Interviewer: How does a minibinder cover a surface where greasy helical side chains lie beside charged groups and exposed loop backbone? Our target is a 5'-nucleotidase C-terminal domain-containing protein from Capnocytophaga.

Target: MKNFLLRLFLLSVFLSSCKSNGYFPQAIHGEQLQITKDTEEDEQIKDYLSPFRYHLNKYLDKVLSYNKTPMLKVIDPEVMNMPIGNFFADSQCEQADSYFLKKRKKHIDFAMFNWGGIRTEVPQGDITIRQVFQIMPFENQLVVAELTGDMLYNMAKYLVESKFPHPLSKQVQLTINKRGEVVSFLINKRPVQRKKRYFVCTFDYLYQGGDKMNFFKDALSVTNIDYTSRDAIIDFLRKTDTLDFKTDERFRIKK

Starting binder: DDPEIRDSFIRLYVAYEQPDISLEDLEFFLEAFLRRLDRKGDLTEDQRIQRAQTEIMLRKVRERQ

The predicted pose of the binder on its target:
């Protein structure tokens, strides 16, 4: 199952933009390689690729920010939000808001993503571009869906029924009781009004039905803001000296 | 030159370095990338180098299986 989901996800990334009517080009002339353990031939290939590998690794090893406390990718059934999910949602929501403001002259109300979009933990220490590719290896586009408050209550039901602490941005304050019933649901410290419209940042993948997030299906509008998840995370890290994300009150069980 | 192709290659390059990835899945995606470049045709110099590096990774993945 894990491998199947990874294949589907990576395949969608590679298949999304094939427009070429091209024919097979000629290979680089003179590139006749014997696939063996011949050390001399391996050294020639290494010398040919060395400048490319050097520049690629130099780019990937650029330090963007510093992470103060390890952000683990773990599940605790009594903990409804995790530091890594809070980082993932808050970083992308903040960066996406400026793009949406330029495009629609409106602010994003909050962001919601899938737990499975986070592919590895973030250790303590320097965060590099390489690590961002490890955390978010997918080429997801950020979109903003216009949902009614009724649809947000369907999202809350989905979150309550889920076994995963799906990332929510800091604008959310969702409180449930031990039976899984919604006690309080605030966006920007105001109660969700069922007829009011909210702008919710997410992935194009999720809007299109990924992870069975069917509450996006009937969105009143969807805006592609021409901004990738990976670029948003990189841009956030470049402007942030130190990360210290923690569990907080954005989604909790009332004691 | 083509940001989508470059980013796809970088994702494979980083994935190849990780110890946890399924070799079967990695082989599948390395092959898919080579097929994408073949369908595109008329490769730039950077894309020819990315192709060559991808072929090396694919060979090593196949040897480890």
């Amino acid at each position: 199952m894990k491998n199947f989901l990874l294949r589907l996800f990576l395949l969608s990334v590679f298949l999304s933009s094939c427009k070429s009517n091209g024919y097979f080009p000629q290979a680089i002339h003179g590139e006749q390689l014997q696939i063996t353990k011949d050390t001399e031939e391996d050294e020639q290939i290494k010398d040919y690729l060395s400048p490319f590998r050097y520049h690629l690794n130099k780019y990937l090893d650029k330090v963007l920010s510093y992470n103060k406390t390890p952000m683990l990718k773990v599940i605790d059934p009594e903990v409804m939000n995790m530091p890594i999910g809070n980082f993932f949602a808050d970083s992308q929501c903040e960066q996406a808001d400026s793009y949406f403001l330029k495009k629609r002259k409106k602010h994003i109300d909050f962001a919601m993503f899938n737990w499975g979009g986070i592919r590895t933990e973030v250790p303590q220490g320097d965060i590099t571009i390489r690590q961002v590719f490890q955390i978010m290896p997918f080429e997801n586009q950020l979109v903003v869906a216009e949902l009614t408050g009724d649809m947000l209550y369907n999202m809350a039901k989905y979150l309550v029924e889920s076994k995963f602490p799906h990332p929510l941005s800091k604008q959310v304050q969702l409180t449930i009781n031990k039976r899984g019933e919604v006690v309080s649901f605030l966006i920007n410290k105001r109660p969700v009004q069922r007829k009011k419209r909210y702008f919710v940042c997410t992935f194009d993948y999720l809007y299109q039905g990924g992870d069975k997030m069917n509450f996006f299906k009937d969105a009143l509008s969807v805006t592609n803001i021409d901004y990738t998840s990976r670029d948003a995370i990189i841009d956030f890290l470049r402007k942030t000296d130190t990360l210290d994300f923690k569990t907080d009150e954005r989604f909790r069980i009332k004691k | 030159d083509d940001p989508e192709i470059r980013d796809s290659f970088i994702r494979l390059y980083v994935a190849y370095e990780q110890p946890d990835i399924s070799l079967e899945d990695l082989e599948f995606f390395l092959e898919a990338f080579l097929r994408r470049l073949d369908r595109k045709g008329d490769l730039t110099e950077d894309q020819r180098i990315q192709r060559a590096q991808t072929e090396i990774m694919l060979r090593k993945v196949r040897e480890r299986q």

Designer: It has to bury nonpolar surface without leaving polar groups unpartnered. All structures here are computed, so every effect on binding is a prediction, not a measurement.

Interviewer: The first round is Gln50Met, in the binder's third helix, where glutamine rests against target Phe52. What happens?

Designer: It ranks about level, so the starting design stays. The pose shifts, but methionine meets the same ring, apparently adding little.

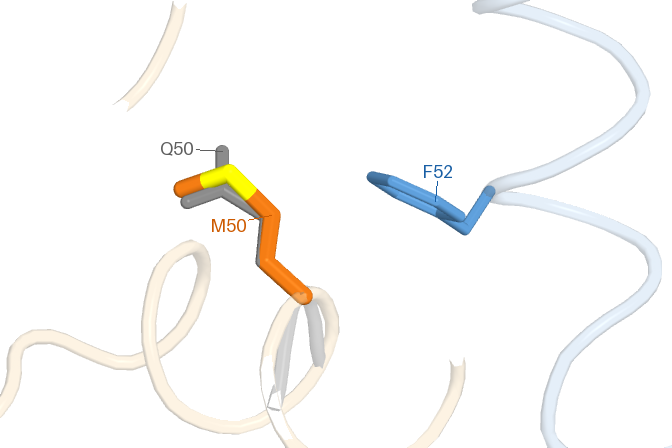
Gln50Met near target Phe52, with the old side chain gray, the new one orange and target residues blue. Dashes in these pictures mark polar contacts in a single prediction; the text follows the consensus of the predictions, so the two can differ.

Interviewer: And Arg11Gln+Arg59Ala? Arg11, in the first helix, touches target Phe133 and Glu139 near target Arg230; Arg59, in the third, touches target Ile35.

Designer: The modelled interaction gets much stronger, making this the incumbent. In a shifted pose, Gln11 meets target Pro137, while Ala59 has no lasting contact. Relieving repulsion from Arg230 may help, but neither mutation can take sole credit.

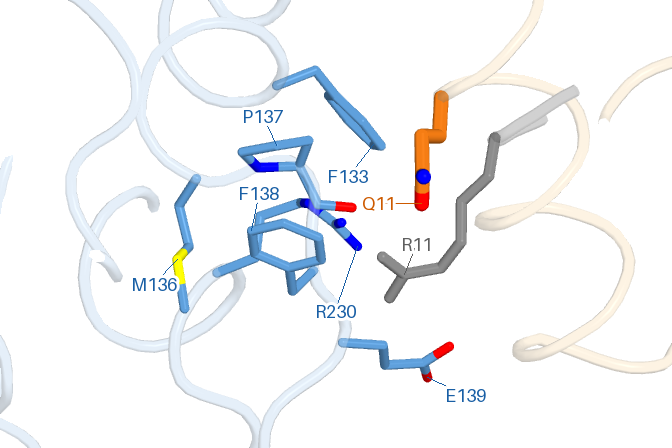
Arg11Gln among target Phe133, Pro137, Glu139 and Arg230.

Interviewer: What about Arg51Lys+Gln53Val, in the third helix? Arg51 grazes target Gln32; Gln53 touches target Phe52 and hydrogen-bonds to target Arg53.

Designer: The pair ranks worse and is dropped. The binder sits differently, with Val53 against target Tyr48 and Lys51 lacking a stable partner. Valine's inability to keep that hydrogen bond may contribute.

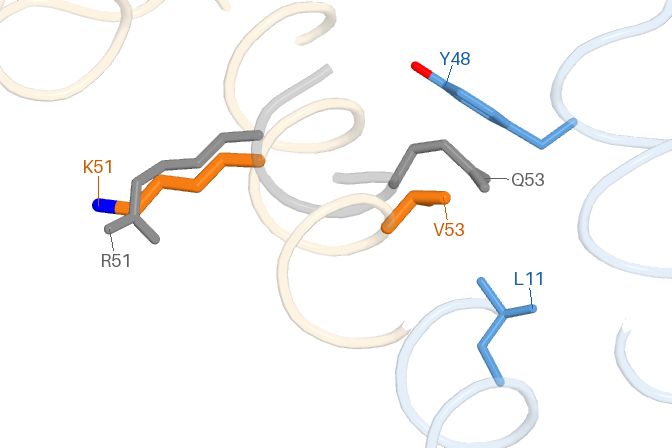
Arg51Lys+Gln53Val with target Leu11 and Tyr48.

Interviewer: Ala52Ile enlarges a residue on that helix that only brushes target Ile35, Tyr48 and Leu49.

Designer: It scores above the incumbent and replaces it. The pose adjusts, and isoleucine settles against Tyr48 and Leu49, probably burying nonpolar surface that alanine hardly reaches.

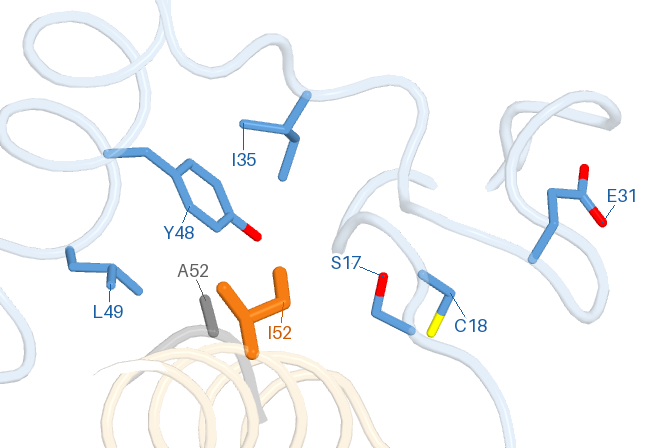
Ala52Ile near target Ile35, Tyr48 and Leu49.

Interviewer: Next is Gln11Leu+Arg39Glu. Gln11 touches target Pro137 and hydrogen-bonds to its backbone; Arg39, in the second helix, has no regular target partner.

Designer: That is far inferior by the score. No reliable pose emerges, so new contacts are unknown. Leucine's side chain cannot hydrogen-bond, but the charge reversal could also matter.

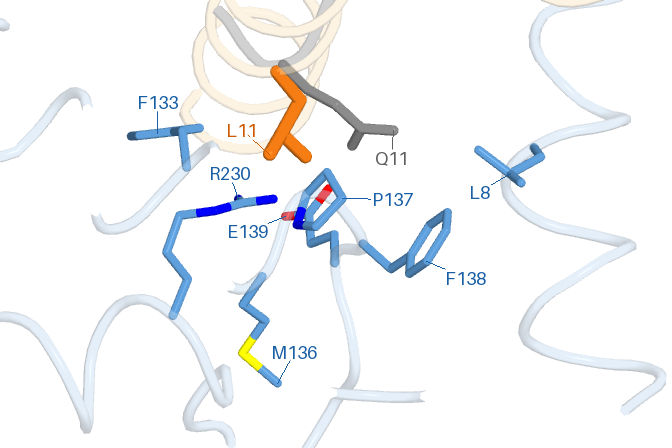
Gln11Leu overlaid on the earlier pose, near target Phe133, Pro137 and Arg230.

Interviewer: Ile10Ala trims a first-helix side chain lying against target Leu56 and Phe133. How does it fare?

Designer: It ranks better and is carried forward. Ala10 keeps the Phe133 contact as the pose shifts. Binder Arg6 gains a hydrogen bond to target Tyr59, and binder Glu4 a backbone hydrogen bond to target Arg230, while binder Asp7 escapes the like charge of target Glu139. Hydrogen bonds to target Pro137 and Asn57 disappear, but the smaller residue plausibly lets the helix seat better overall.

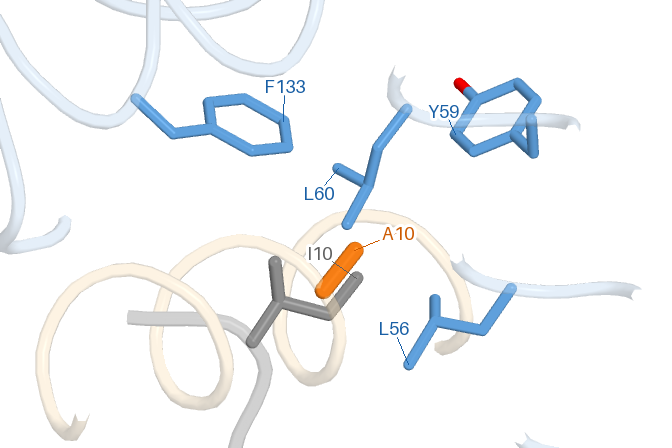
Ile10Ala among target Leu56, Tyr59, Leu60 and Phe133.

Interviewer: And Gln11Tyr? Glutamine now nestles among target Phe133, Pro137, Phe138, Glu139 and Arg230, hydrogen-bonding to Arg230 and the target backbone at Met136 and Phe138.

Designer: By the model, it is much less likely to bind, and its placement is uncertain. A rigid ring probably cannot reproduce the fit of an amide that both donates and accepts hydrogen bonds.

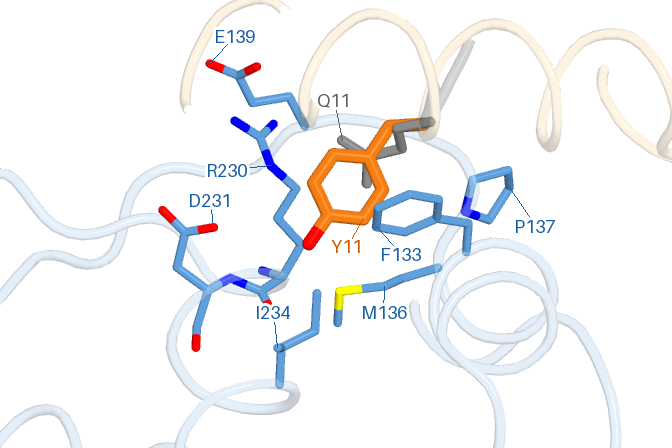
Gln11Tyr overlaid on the earlier pose, near target Met136, Pro137 and Arg230.

Interviewer: Ser8Lys changes a first-helix serine that hydrogen-bonds to target Glu139 and Arg230.

Designer: It scores far below the incumbent. Lysine forms a salt bridge with Glu139, but the binder shifts, and its Glu4 and Arg6 lose their hydrogen bonds. A small hydroxyl seems to suit these opposite charges better than a long cation.

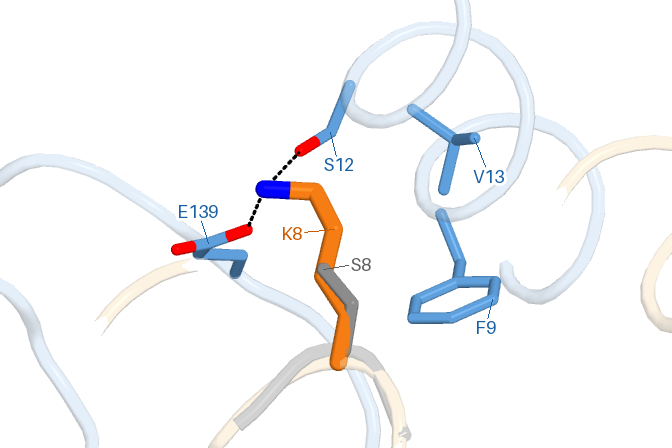
Ser8Lys with target Phe9, Ser12, Val13 and Glu139.

Interviewer: Further along that helix, Ala15 sits against target Pro137. What does Ala15Val do?

Designer: The modelled interaction gets much weaker. Valine only skims Pro137, and binder Gln11 loses its bond to the backbone of target Phe138. Branching probably nudges the helix out of place, outweighing contacts gained elsewhere.

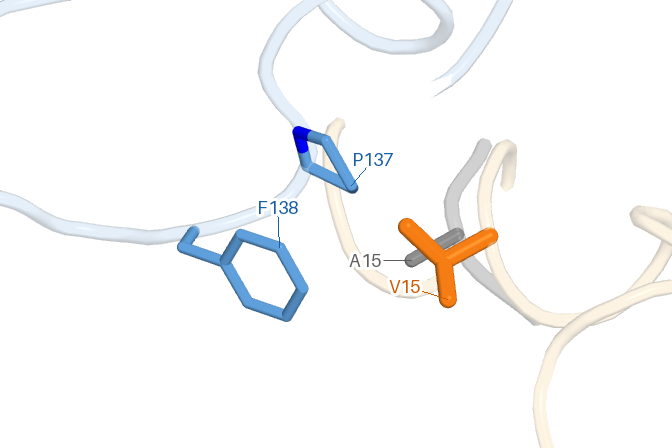
Ala15Val beside target Pro137 and Phe138.

Interviewer: Glu63Asp shortens a third-helix acid lying near the like charge of target Asp38.

Designer: The ranking hardly moves, and the incumbent stays. Aspartate touches target Lys37 and the helix gains other contacts, without evident benefit.

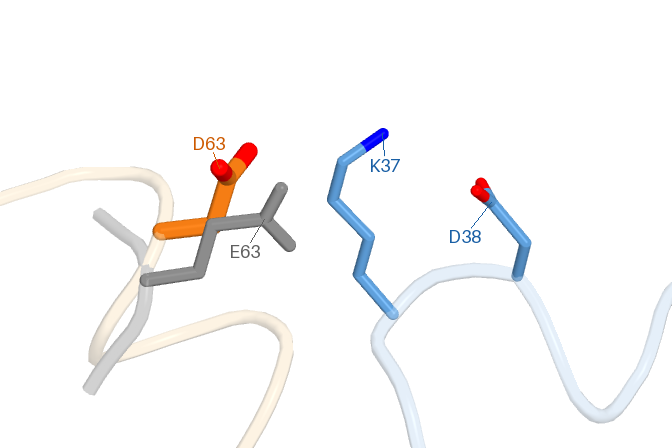
Glu63Asp near target Lys37 and Asp38.

Interviewer: What about Gln50Arg, putting a charge where glutamine meets target Phe52?

Designer: It scores about the same and is not kept. Arginine finds no lasting partner, while binder Gln53 trades its bond to target Arg53 for contact with target Leu49. These changes may roughly cancel.

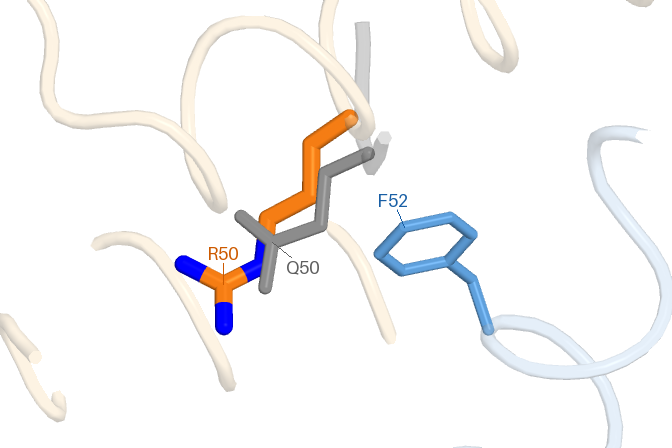
Gln50Arg near target Phe52.

Interviewer: Now Ala15Trp+Phe29Ala. Ala15 touches target Pro137, and Phe29, in the second helix, leans on target Phe138.

Designer: This ranks far worse. Neither new residue holds a target contact, and binder Gln11 again loses its bond to Phe138's backbone. Crowding, lost aromatic packing or both could be responsible.

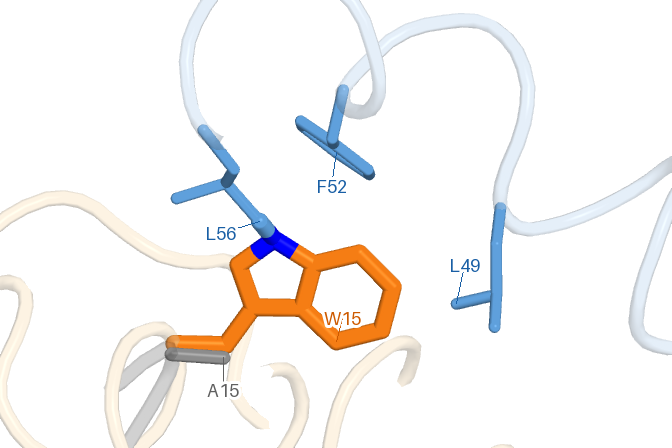
Ala15Trp with target Leu49, Phe52 and Leu56.

Interviewer: And Ile52Val? In the incumbent's current pose, isoleucine only grazes target Tyr48 and Leu49.

Designer: The two score alike, so isoleucine stays. Valine rests on Tyr48 after a shift, suggesting that either branched side chain suffices.

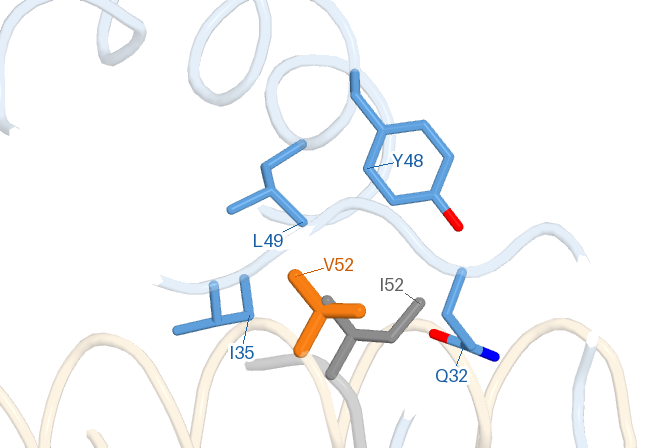
Ile52Val near target Gln32, Ile35, Tyr48 and Leu49.

Interviewer: Phe29Ile puts an aliphatic side chain in place of the ring touching target Phe138.

Designer: It is far inferior by the score, with no dependable pose. This mutation comes alone, so I infer that the ring's shape or reach matters beyond its hydrophobicity.

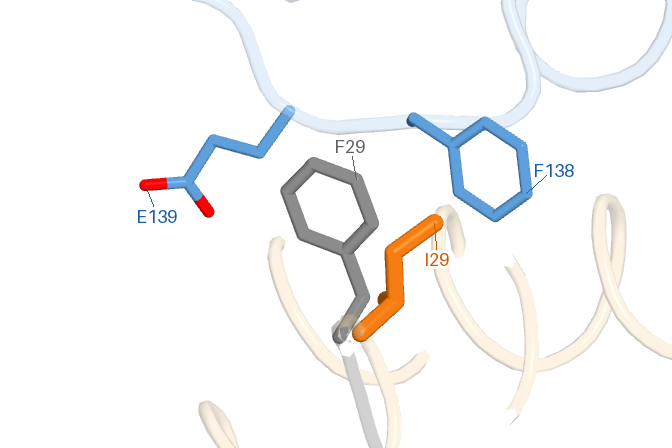
Phe29Ile overlaid on the earlier pose, near target Phe138 and Glu139.

Interviewer: Ile49Val shortens a third-helix residue touching target Tyr48 and Phe52. What follows?

Designer: The modelled interaction is essentially unchanged, and the incumbent stands. Valine reaches both rings, so the extra carbon looks dispensable.

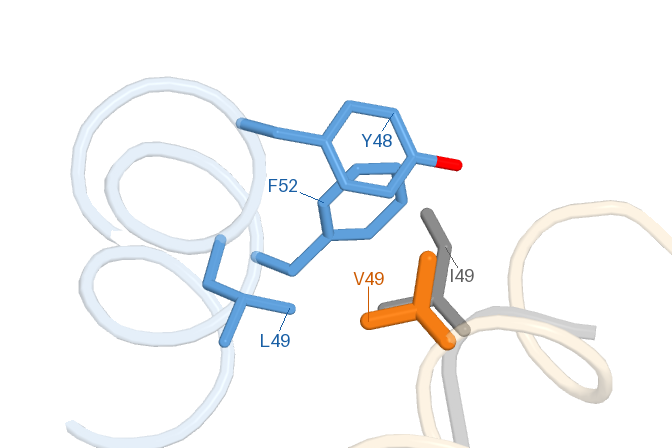
Ile49Val beside target Tyr48, Leu49 and Phe52.

Interviewer: What about Gln11Ala, removing the amide bonded to the target's loop backbone and Arg230?

Designer: It scores far below the incumbent. Alanine touches only target Phe133, and binder Glu4 and Arg6 lose their hydrogen bonds as the pose shifts. Since smaller and larger replacements both fare poorly, glutamine's particular reach and hydrogen bonding probably matter.

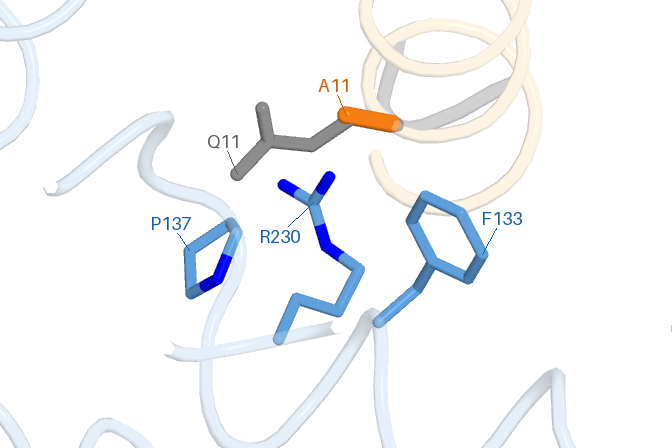
Gln11Ala near target Phe133, Pro137 and Arg230.

Interviewer: And Gln50Lys, again at the contact with target Phe52?

Designer: It ranks about even and is not adopted. Lysine makes no persistent contact, supporting the idea that this position contributes little.

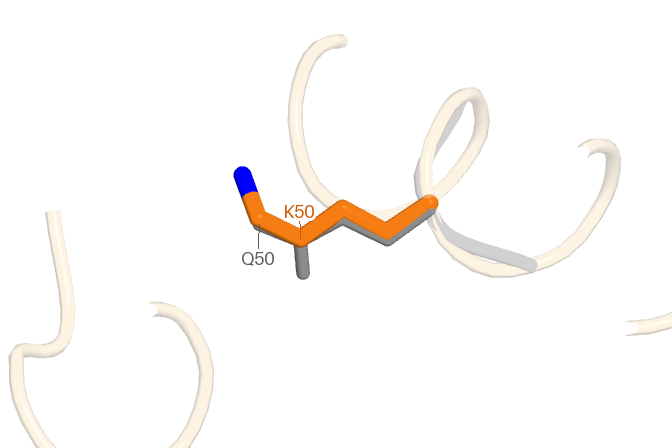
Gln50Lys, with no target residue close enough to draw.

Interviewer: Which design is best overall?

Designer: The one carrying Ile10Ala+Arg11Gln+Ala52Ile+Arg59Ala. It ranks far better than the start, with a confidently predicted interface.

Final binder: DDPEIRDSFAQLYVAYEQPDISLEDLEFFLEAFLRRLDRKGDLTEDQRIQRIQTEIMLAKVRERQ

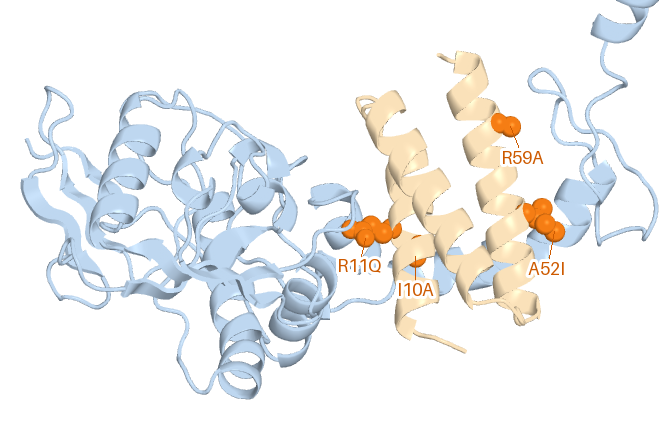
The final complex, with the target pale blue, the binder pale orange and mutated side chains as orange spheres.

Interviewer: So what does this target want from a binder?

Designer: The predictions favor a first helix fitted closely against the target's Met136 to Glu139 loop and Arg230. On the binder, that means glutamine at 11 and serine at 8 for hydrogen bonds, small alanines at 10 and 15, and an aromatic ring at 29 against target Phe138. Isoleucine or valine suits binder positions 49 and 52, near target Tyr48, while 50 tolerates variety. They disfavor replacing Gln11, lysine at 8, extra bulk at 15 and losing the ring at 29.